A loop tyrosine, alongside leucines and acidic side chains, marked the binding site on the target, vertebrate acireductone dioxygenase.

Target sequence: MVQAWYMDDSAEDQRKPHRLQQDVPVSLEQLKALGVDSLSLDADRYESDPELAKIRKENNYTWMDIITIHKDTMPNYEEKLKIFYEEHLHLDDEIRYILEGSGYFDVRDQKDKWIRIFMQKGDMITLPAGIYHRFTLDENVGVYIYIYIYMPLPLGNHHLCCRHVPFRIM

Starting minibinder, 85 residues: SPSSFRVYMRLLRLIFLRGRKPTPEGRKKIREFRRLFRKLRRARKENNEEEFDRIIQQLLDSFPDEDREEAKEILEELKREFFDR

The two are predicted to dock like this:
Amino acid sequence: MVQAWYMDDSAEDQRKPHRLQQDVPVSLEQLKALGVDSLSLDADRYESDPELAKIRKENNYTWMDIITIHKDTMPNYEEKLKIFYEEHLHLDDEIRYILEGSGYFDVRDQKDKWIRIFMQKGDMITLPAGIYHRFTLDENVGVYIYIYIYMPLPLGNHHLCCRHVPFRIM
Amino acid sequence: SPSSFRVYMRLLRLIFLRGRKPTPEGRKKIREFRRLFRKLRRARKENNEEEFDRIIQQLLDSFPDEDREEAKEILEELKREFFDR
């Protein structure tokens, strides 16, 4: 199950937890009020998980990519990590589902404050269209694998939107 | 619903295209748009046409003059699908 908290103002290492000195946790209900739904699935079953298949069918999420972030196998690793941490939004609802590792997805709340969401293996969130967010690895050294699930572009009605932007914004 | 999603995305795109990078002003505009559109969906769910119309006007007022006619056409299409009929 995901955990979340309001971030401190430190410019120190983005991979640190960045909890406030007096911690201010964020509940699942607060995340849901921003349109960020969450749940946990069995990541070892992702290829044939009927729960995942049901979520994809109910939301018409027909496109799925697996992204592996590992220093030795990802070309331009350091540059891509910087790009992942650039604040951005998508024009579609998108699911993030962690298959291996742990890391942070940060989202803006209604007062433009950063909320840090800790995700680990089995955790899934929905990032609603139009929410500003960013991604970073945590302090764990290793591999991070997640599924990026989204709805394909509407046929003939998509105005050259960011869905054609390379996967580097994921 | 698919119609509501399409309208949301078309309007969000109008707002987004003017600011390619996230700025405090751009983020504020997107947050206000999301807030108003959520209220619009609630008014539809409650079958409250008067409130729906009020929110449509608030949405239109939030667009700059150059985008307002396009936004109006999009929102009128959505209203027809919900209440007309």

All structures and outcomes here were predicted, and none was measured. The binder met the site with its first two helices and the loop between them. Each trial made replacements in the working design, the best binder up to that point, and was judged against it.

## Trial 1: Phe5, Tyr8, Arg34

The binder received tryptophan in place of Phe5, phenylalanine in place of Tyr8 and glutamine in place of Arg34. On helix 1, Phe5 had touched target Met151, and Tyr8 had hydrogen-bonded to the backbone of target Ala129. On helix 2, Arg34 had contacted target Leu34, Gly130 and Ile131.

For predicted binding, the combination was harmful. No reliable pose emerged, and the loss of the Tyr8 hydroxyl was only one possible cause.

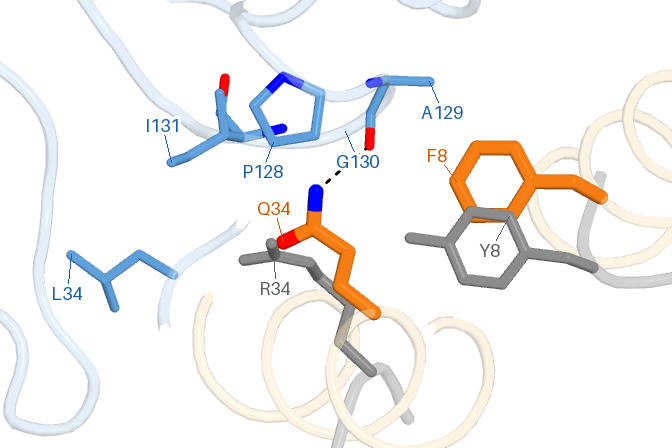
Glutamine in place of Arg34 and phenylalanine in place of Tyr8 near target Leu34 and Ala129, with old side chains gray, new ones orange and target residues blue. Only one of the repeated predictions is pictured each time, with dashes for its possible hydrogen bonds; the description keeps to bonds found in a majority of the models.

## Trial 2: Tyr8, Met9

Arginine was put in place of both Tyr8 and Met9. Both had touched target Ala129, and Met9 also target Leu91.

The variant was predicted to bind more strongly and became the working design. Arg8 formed a salt bridge with target Asp93 and Arg9 with target Asp92, while they still lay against Ala129 and Leu91, respectively. Long, positive side chains probably suited this partly acidic, partly nonpolar surface.

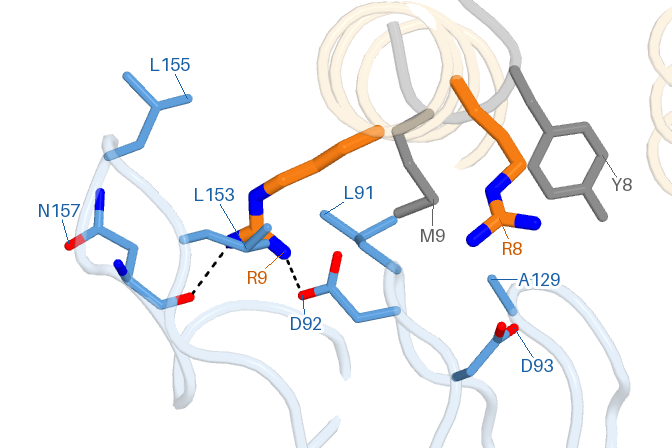
Arginine in place of Tyr8 and Met9, with target Leu91, Asp92, Asp93 and Ala129.

## Trial 3: Pro2, Lys21

This trial put isoleucine in place of Pro2 on helix 1 and glutamate in place of Lys21 in the loop, where neither had steadily touched the target. The pair was expected to leave binding about as it was and was not kept. The new residues also lacked steady contacts, which likely explained this.

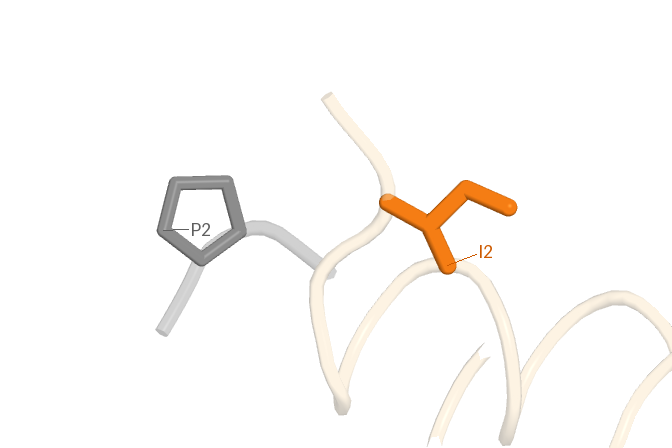
Isoleucine in place of Pro2, with the old binder laid onto the new pose and no target residue near enough to draw.

## Trial 4: Arg9, Phe16, Arg31

The replacements were glutamine in place of Arg9, tryptophan in place of Phe16 and lysine in place of Arg31. Arg9 had paired with target Asp92, Phe16 on helix 1 had rested on target Leu89, and Arg31 on helix 2 had engaged target Gln110 and Asp112.

For modelled binding, the set was very harmful, and the binder could not be placed with confidence. Glutamine could not preserve the Asp92 salt bridge, though tryptophan's bulk or lysine's shorter reach may also have mattered.

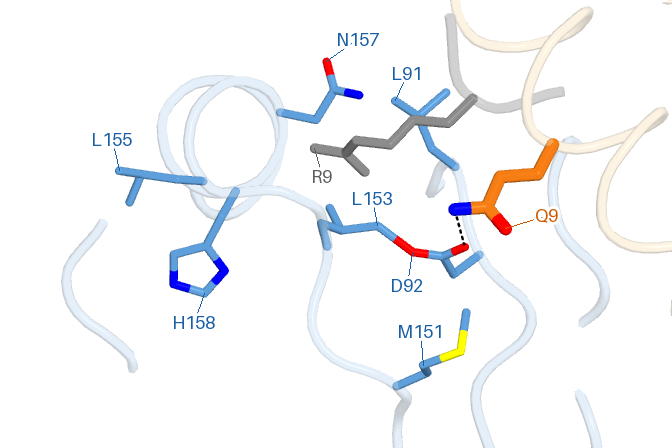
Glutamine in place of Arg9, near target Leu91 and Asp92.

## Trial 5: Arg8, Leu12, Arg13

Helix 1 received isoleucine in place of Arg8, tyrosine in place of Leu12 and glutamine in place of Arg13. Arg8 had paired with target Asp93, Leu12 had nestled against target Leu91, Ala129 and Gly130, and Arg13 had touched the same leucine.

The variant was predicted to bind far more weakly than the working design. Its pose was uncertain, but a lost salt bridge and crowding by tyrosine were plausible causes.

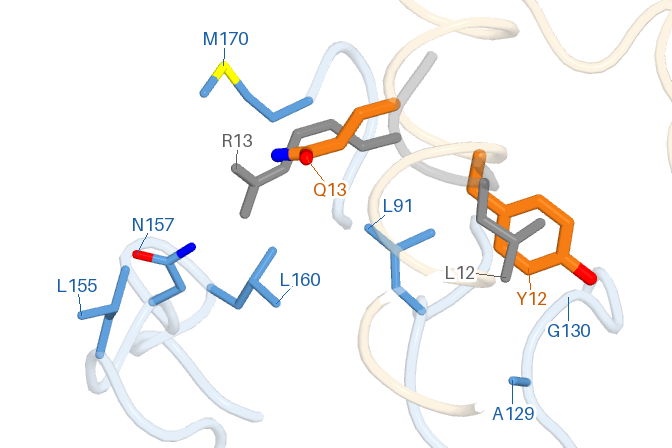
Tyrosine in place of Leu12 and glutamine in place of Arg13, with target Leu91, Ala129 and Gly130.

## Trial 6: Leu12, Pro22, Arg27, Arg31

This variant carried alanine in place of Leu12, isoleucine in place of Pro22, leucine in place of Arg27 and glycine in place of Arg31. Leu12 had covered target Leu91. Pro22 in the loop and Arg27 on helix 2 had met target Glu87 and Tyr132, and both arginines had paired with target Asp112.

The replacements were expected to weaken binding greatly and gave no dependable pose. Removing two positive charges opposite acidic residues probably contributed.

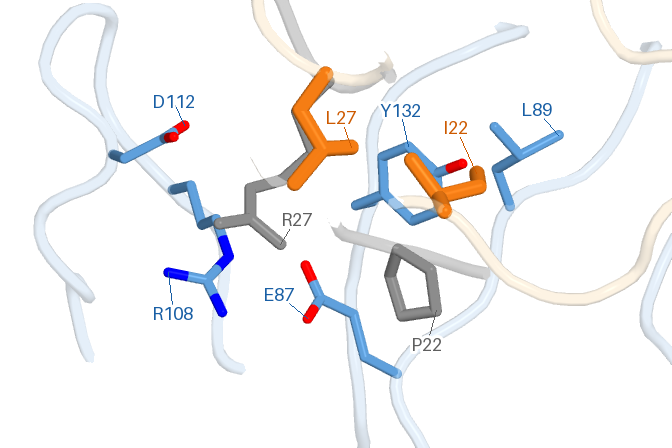
Leucine in place of Arg27 and isoleucine in place of Pro22, laid onto the earlier design's pose beside target Glu87, Asp112 and Tyr132.

## Trial 7: Leu12, Pro22

Tyrosine in place of Leu12 was combined with asparagine in place of Pro22. The leucine had touched target Leu91, Ala129 and Gly130, and the proline target Glu87 and Tyr132.

For computed binding, the pair was strongly detrimental. New contacts could not be assigned. Tyrosine may have been too large, or the binder's loop too flexible without proline.

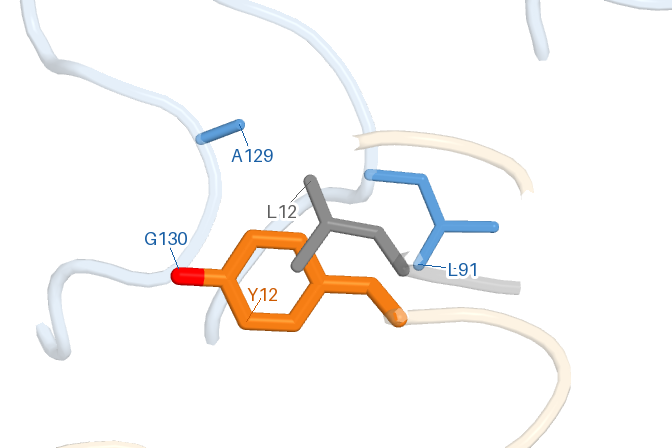
Tyrosine in place of Leu12, beside target Leu91, Ala129 and Gly130.

## Trial 8: Gly26

The only replacement was lysine in place of Gly26, a helix 2 residue with no steady target contact.

The variant was predicted to bind far more strongly and became the working design. Lys26 only grazed target Tyr132, too little to explain the gain. Lysine favors helices more than glycine does, so it may have steadied the segment bearing binder Arg27.

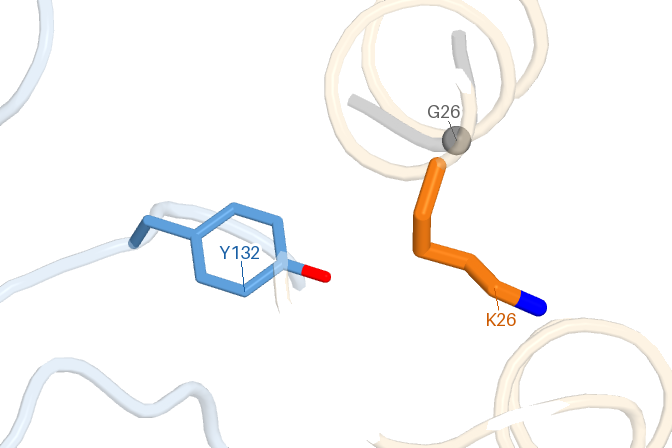
Lysine in place of Gly26, with target Tyr132.

## Trial 9: Arg9, Leu12, Phe16, Arg27

The binder received tyrosine in place of both Arg9 and Phe16, isoleucine in place of Leu12 and lysine in place of Arg27. The arginines had supplied salt bridges to target Asp92, Glu87 and Asp112, while Leu12 and Phe16 had covered target Leu91 and Leu89.

The set was expected to weaken binding sharply, and no trustworthy pose resulted. The lost charge at position 9, or several small changes in shape together, may have been responsible.

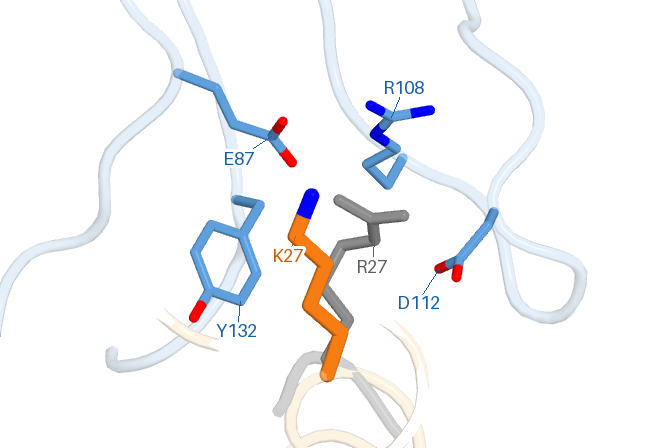
Lysine in place of Arg27, laid onto the earlier design's pose near target Glu87, Arg108, Asp112 and Tyr132.

## Trial 10: Ser3

Valine was put in place of Ser3, which had made no lasting target contact from the start of helix 1. For predicted binding, this was harmful. Val3 made none either, so contacts offered no explanation, although its branched side chain may have disfavored the helix.

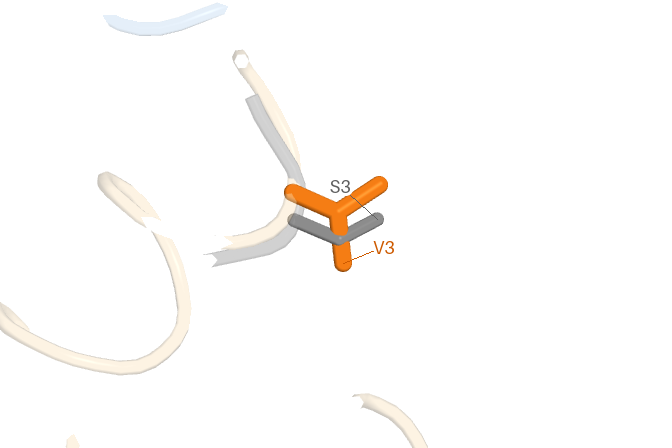
Valine in place of Ser3, with no target residue close enough to show.

## Trial 11: Arg8

This trial put lysine in place of Arg8, which had paired with target Asp93 and touched target Ala129.

The variant was predicted to bind more weakly than the working design. Lys8 hydrogen-bonded to the Ala129 backbone but lacked the salt bridge, and binder Arg34 lost its own bond to that backbone. Charge alone was apparently insufficient without arginine's reach and broad guanidinium group.

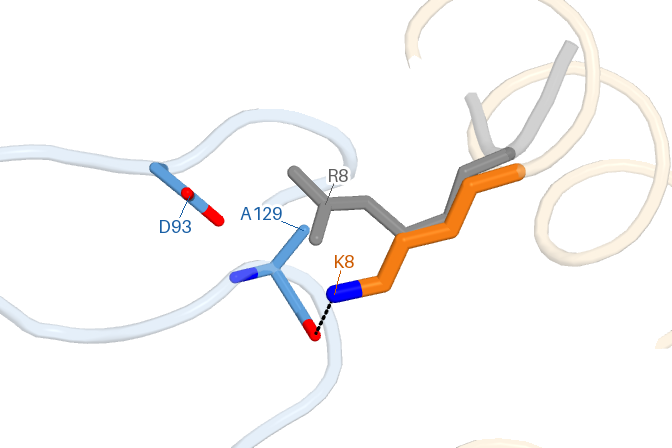
Lysine in place of Arg8, with target Asp93 and Ala129.

## Trial 12: Arg8, Lys26, Ile30

The replacements were phenylalanine in place of Arg8, proline in place of Lys26 and valine in place of Ile30. Arg8 had paired with target Asp93, Lys26 had brushed target Tyr132, and Ile30 on helix 2 had touched target Leu89, Gly130 and Tyr132.

Together they were expected to weaken binding severely, and the pose was unresolved. Likely causes were the missing salt bridge and distortion of helix 2 by proline.

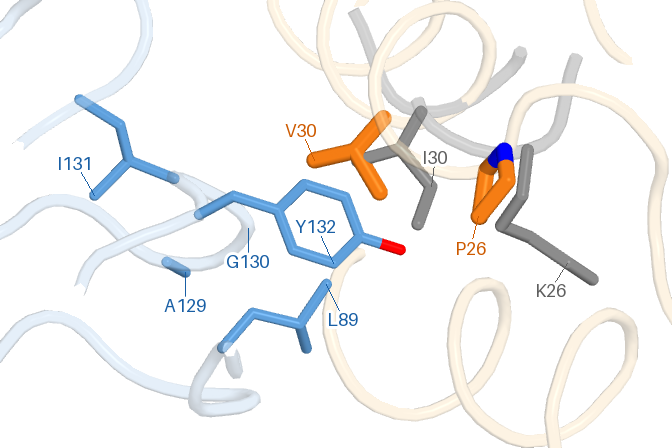
Valine in place of Ile30 and proline in place of Lys26, laid onto the earlier design's pose near target Leu89, Gly130 and Tyr132.

## Trial 13: Ser3, Glu25

Valine in place of Ser3 was paired with leucine in place of Glu25 on helix 2. Neither original residue had consistently touched the target.

For modelled binding, the pair was very harmful. Neither new residue made steady contact, leaving the result unexplained. Since valine alone had cost less, leucine probably added to the loss.

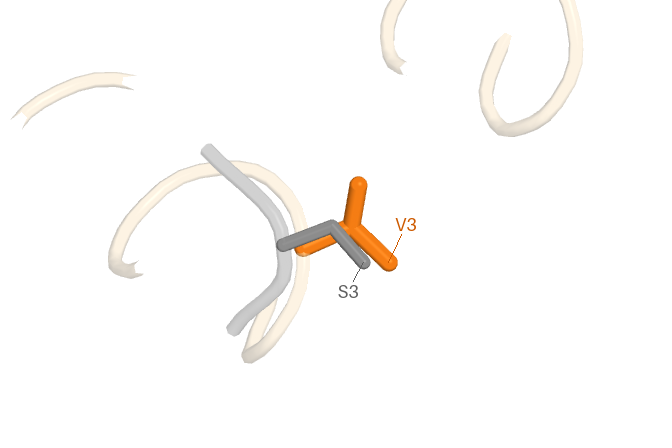
Valine in place of Ser3, with no target residue within drawing range.

## Trial 14: Ser1, Arg20, Ile30

The binder received glycine in place of both Ser1 and Ile30, and methionine in place of Arg20 in the loop. Only Ile30 had made steady contacts, with target Leu89, Gly130 and Tyr132.

The variant was predicted to bind more strongly and became the working design. Met20 lay against target Leu89 and formed a backbone hydrogen bond to target Tyr132, while Gly30 scarcely reached target Gly130. Binder Phe16 and Lys26 settled against Tyr132, and binder Arg34 gained target Pro128 but lost two hydrogen bonds. Removing isoleucine's bulk may have let neighboring residues close around the tyrosine, though no replacement was tested alone.

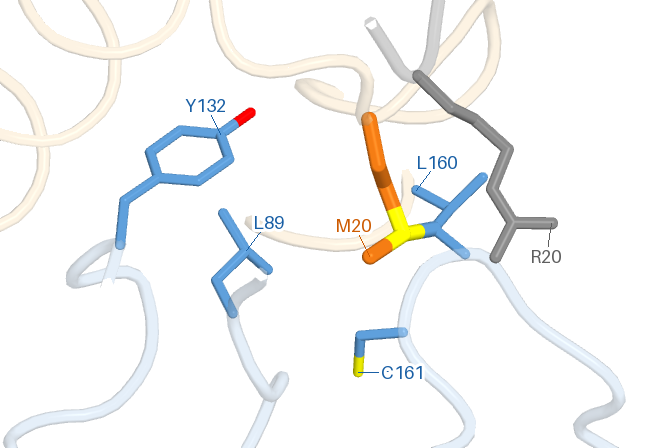
Methionine in place of Arg20, with target Leu89 and Tyr132.

## Trial 15: Pro2, Ser4, Arg13, Arg34

This variant carried isoleucine in place of both Pro2 and Arg34, lysine in place of Ser4 and glutamate in place of Arg13. Pro2 had grazed target Asn60, and Arg13 target Leu91 and Leu160. Arg34 had contacted target Pro128, Gly130 and Ile131, while Ser4 had no steady partner.

The set was expected to improve binding and was carried forward. Ile2 rested on target Asn60 and Pro152, Glu13 on target Leu91, and Ile34 on its predecessor's three partners, while Lys4 stayed free. Added nonpolar packing possibly outweighed the contacts that binder Arg8 and Leu12 lost with target Ala129 and Gly130, respectively.

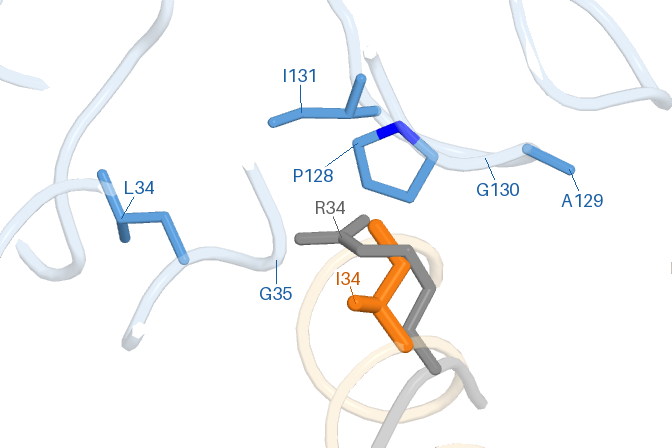
Isoleucine in place of Arg34, with target Pro128, Gly130 and Ile131.

## Trial 16: Glu13, Arg38

Glutamine in place of Glu13 accompanied methionine in place of Arg38. Glu13 had touched target Leu91, and Arg38 on helix 2 had touched target Gly35 and paired with target Asp37.

For predicted binding, the pair was very harmful. The binder adopted a different pose, with Gln13 lacking steady contact and Met38 only skimming target Leu91 and Ala129. Losing the Asp37 salt bridge may have released an anchor, although glutamine could also have contributed.

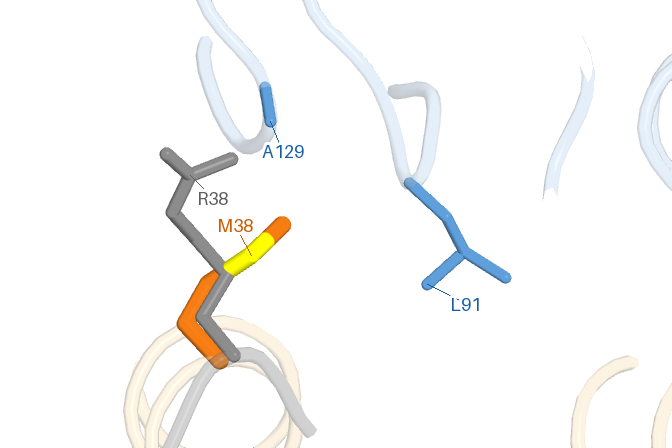
Methionine in place of Arg38 near target Leu91 and Ala129, with the old binder laid onto the new pose.

## The resulting design

The best design came from trial 15 and retained the replacements of trials 2, 8 and 14. It had a confidently modelled interface and was predicted to bind far better than the start.

Final sequence: GISKFRVRRRLLELIFLRGMKPTPEKRKKGREFIRLFRKLRRARKENNEEEFDRIIQQLLDSFPDEDREEAKEILEELKREFFDR

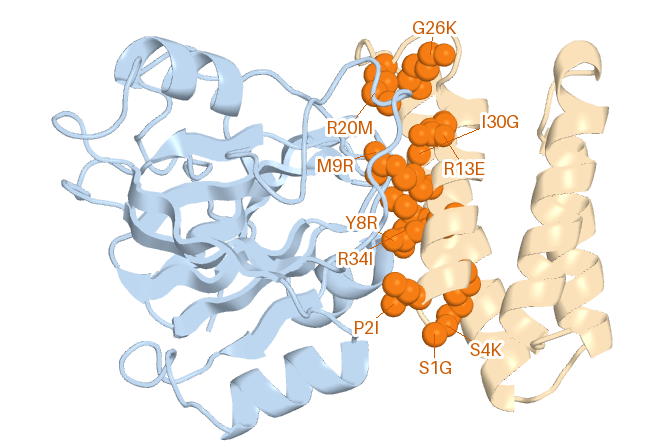
The whole final complex, with the target pale blue, the binder pale orange and side chains that differ from the start as orange spheres.

## What the predictions favored

The predictions favored binder arginines opposite the target's acids: Arg8 at Asp93, Arg9 at Asp92, Arg27 at Glu87 and Asp112, Arg31 at Asp112, and Arg38 at Asp37. Only Arg8 was tested alone, and lysine did not match it.

Nonpolar side chains carried much of the remaining interface. Binder Leu12, Phe16, Met20 and Pro22 covered target Leu89, Leu91 and Tyr132, binder Ile34 met the target loop around Gly130, and binder Ile2 and Phe5 reached target Pro152 and Met151. Lysine was strongly favored over glycine at binder position 26, whereas position 30 needed no side chain when Met20 was present.

The predictions argued against valine at binder position 3 and, on the less certain evidence of combined replacements, against removing those five arginines, reshaping Leu12 or Phe16, replacing Pro22, or placing glutamine at 13, leucine at 25 or proline at 26.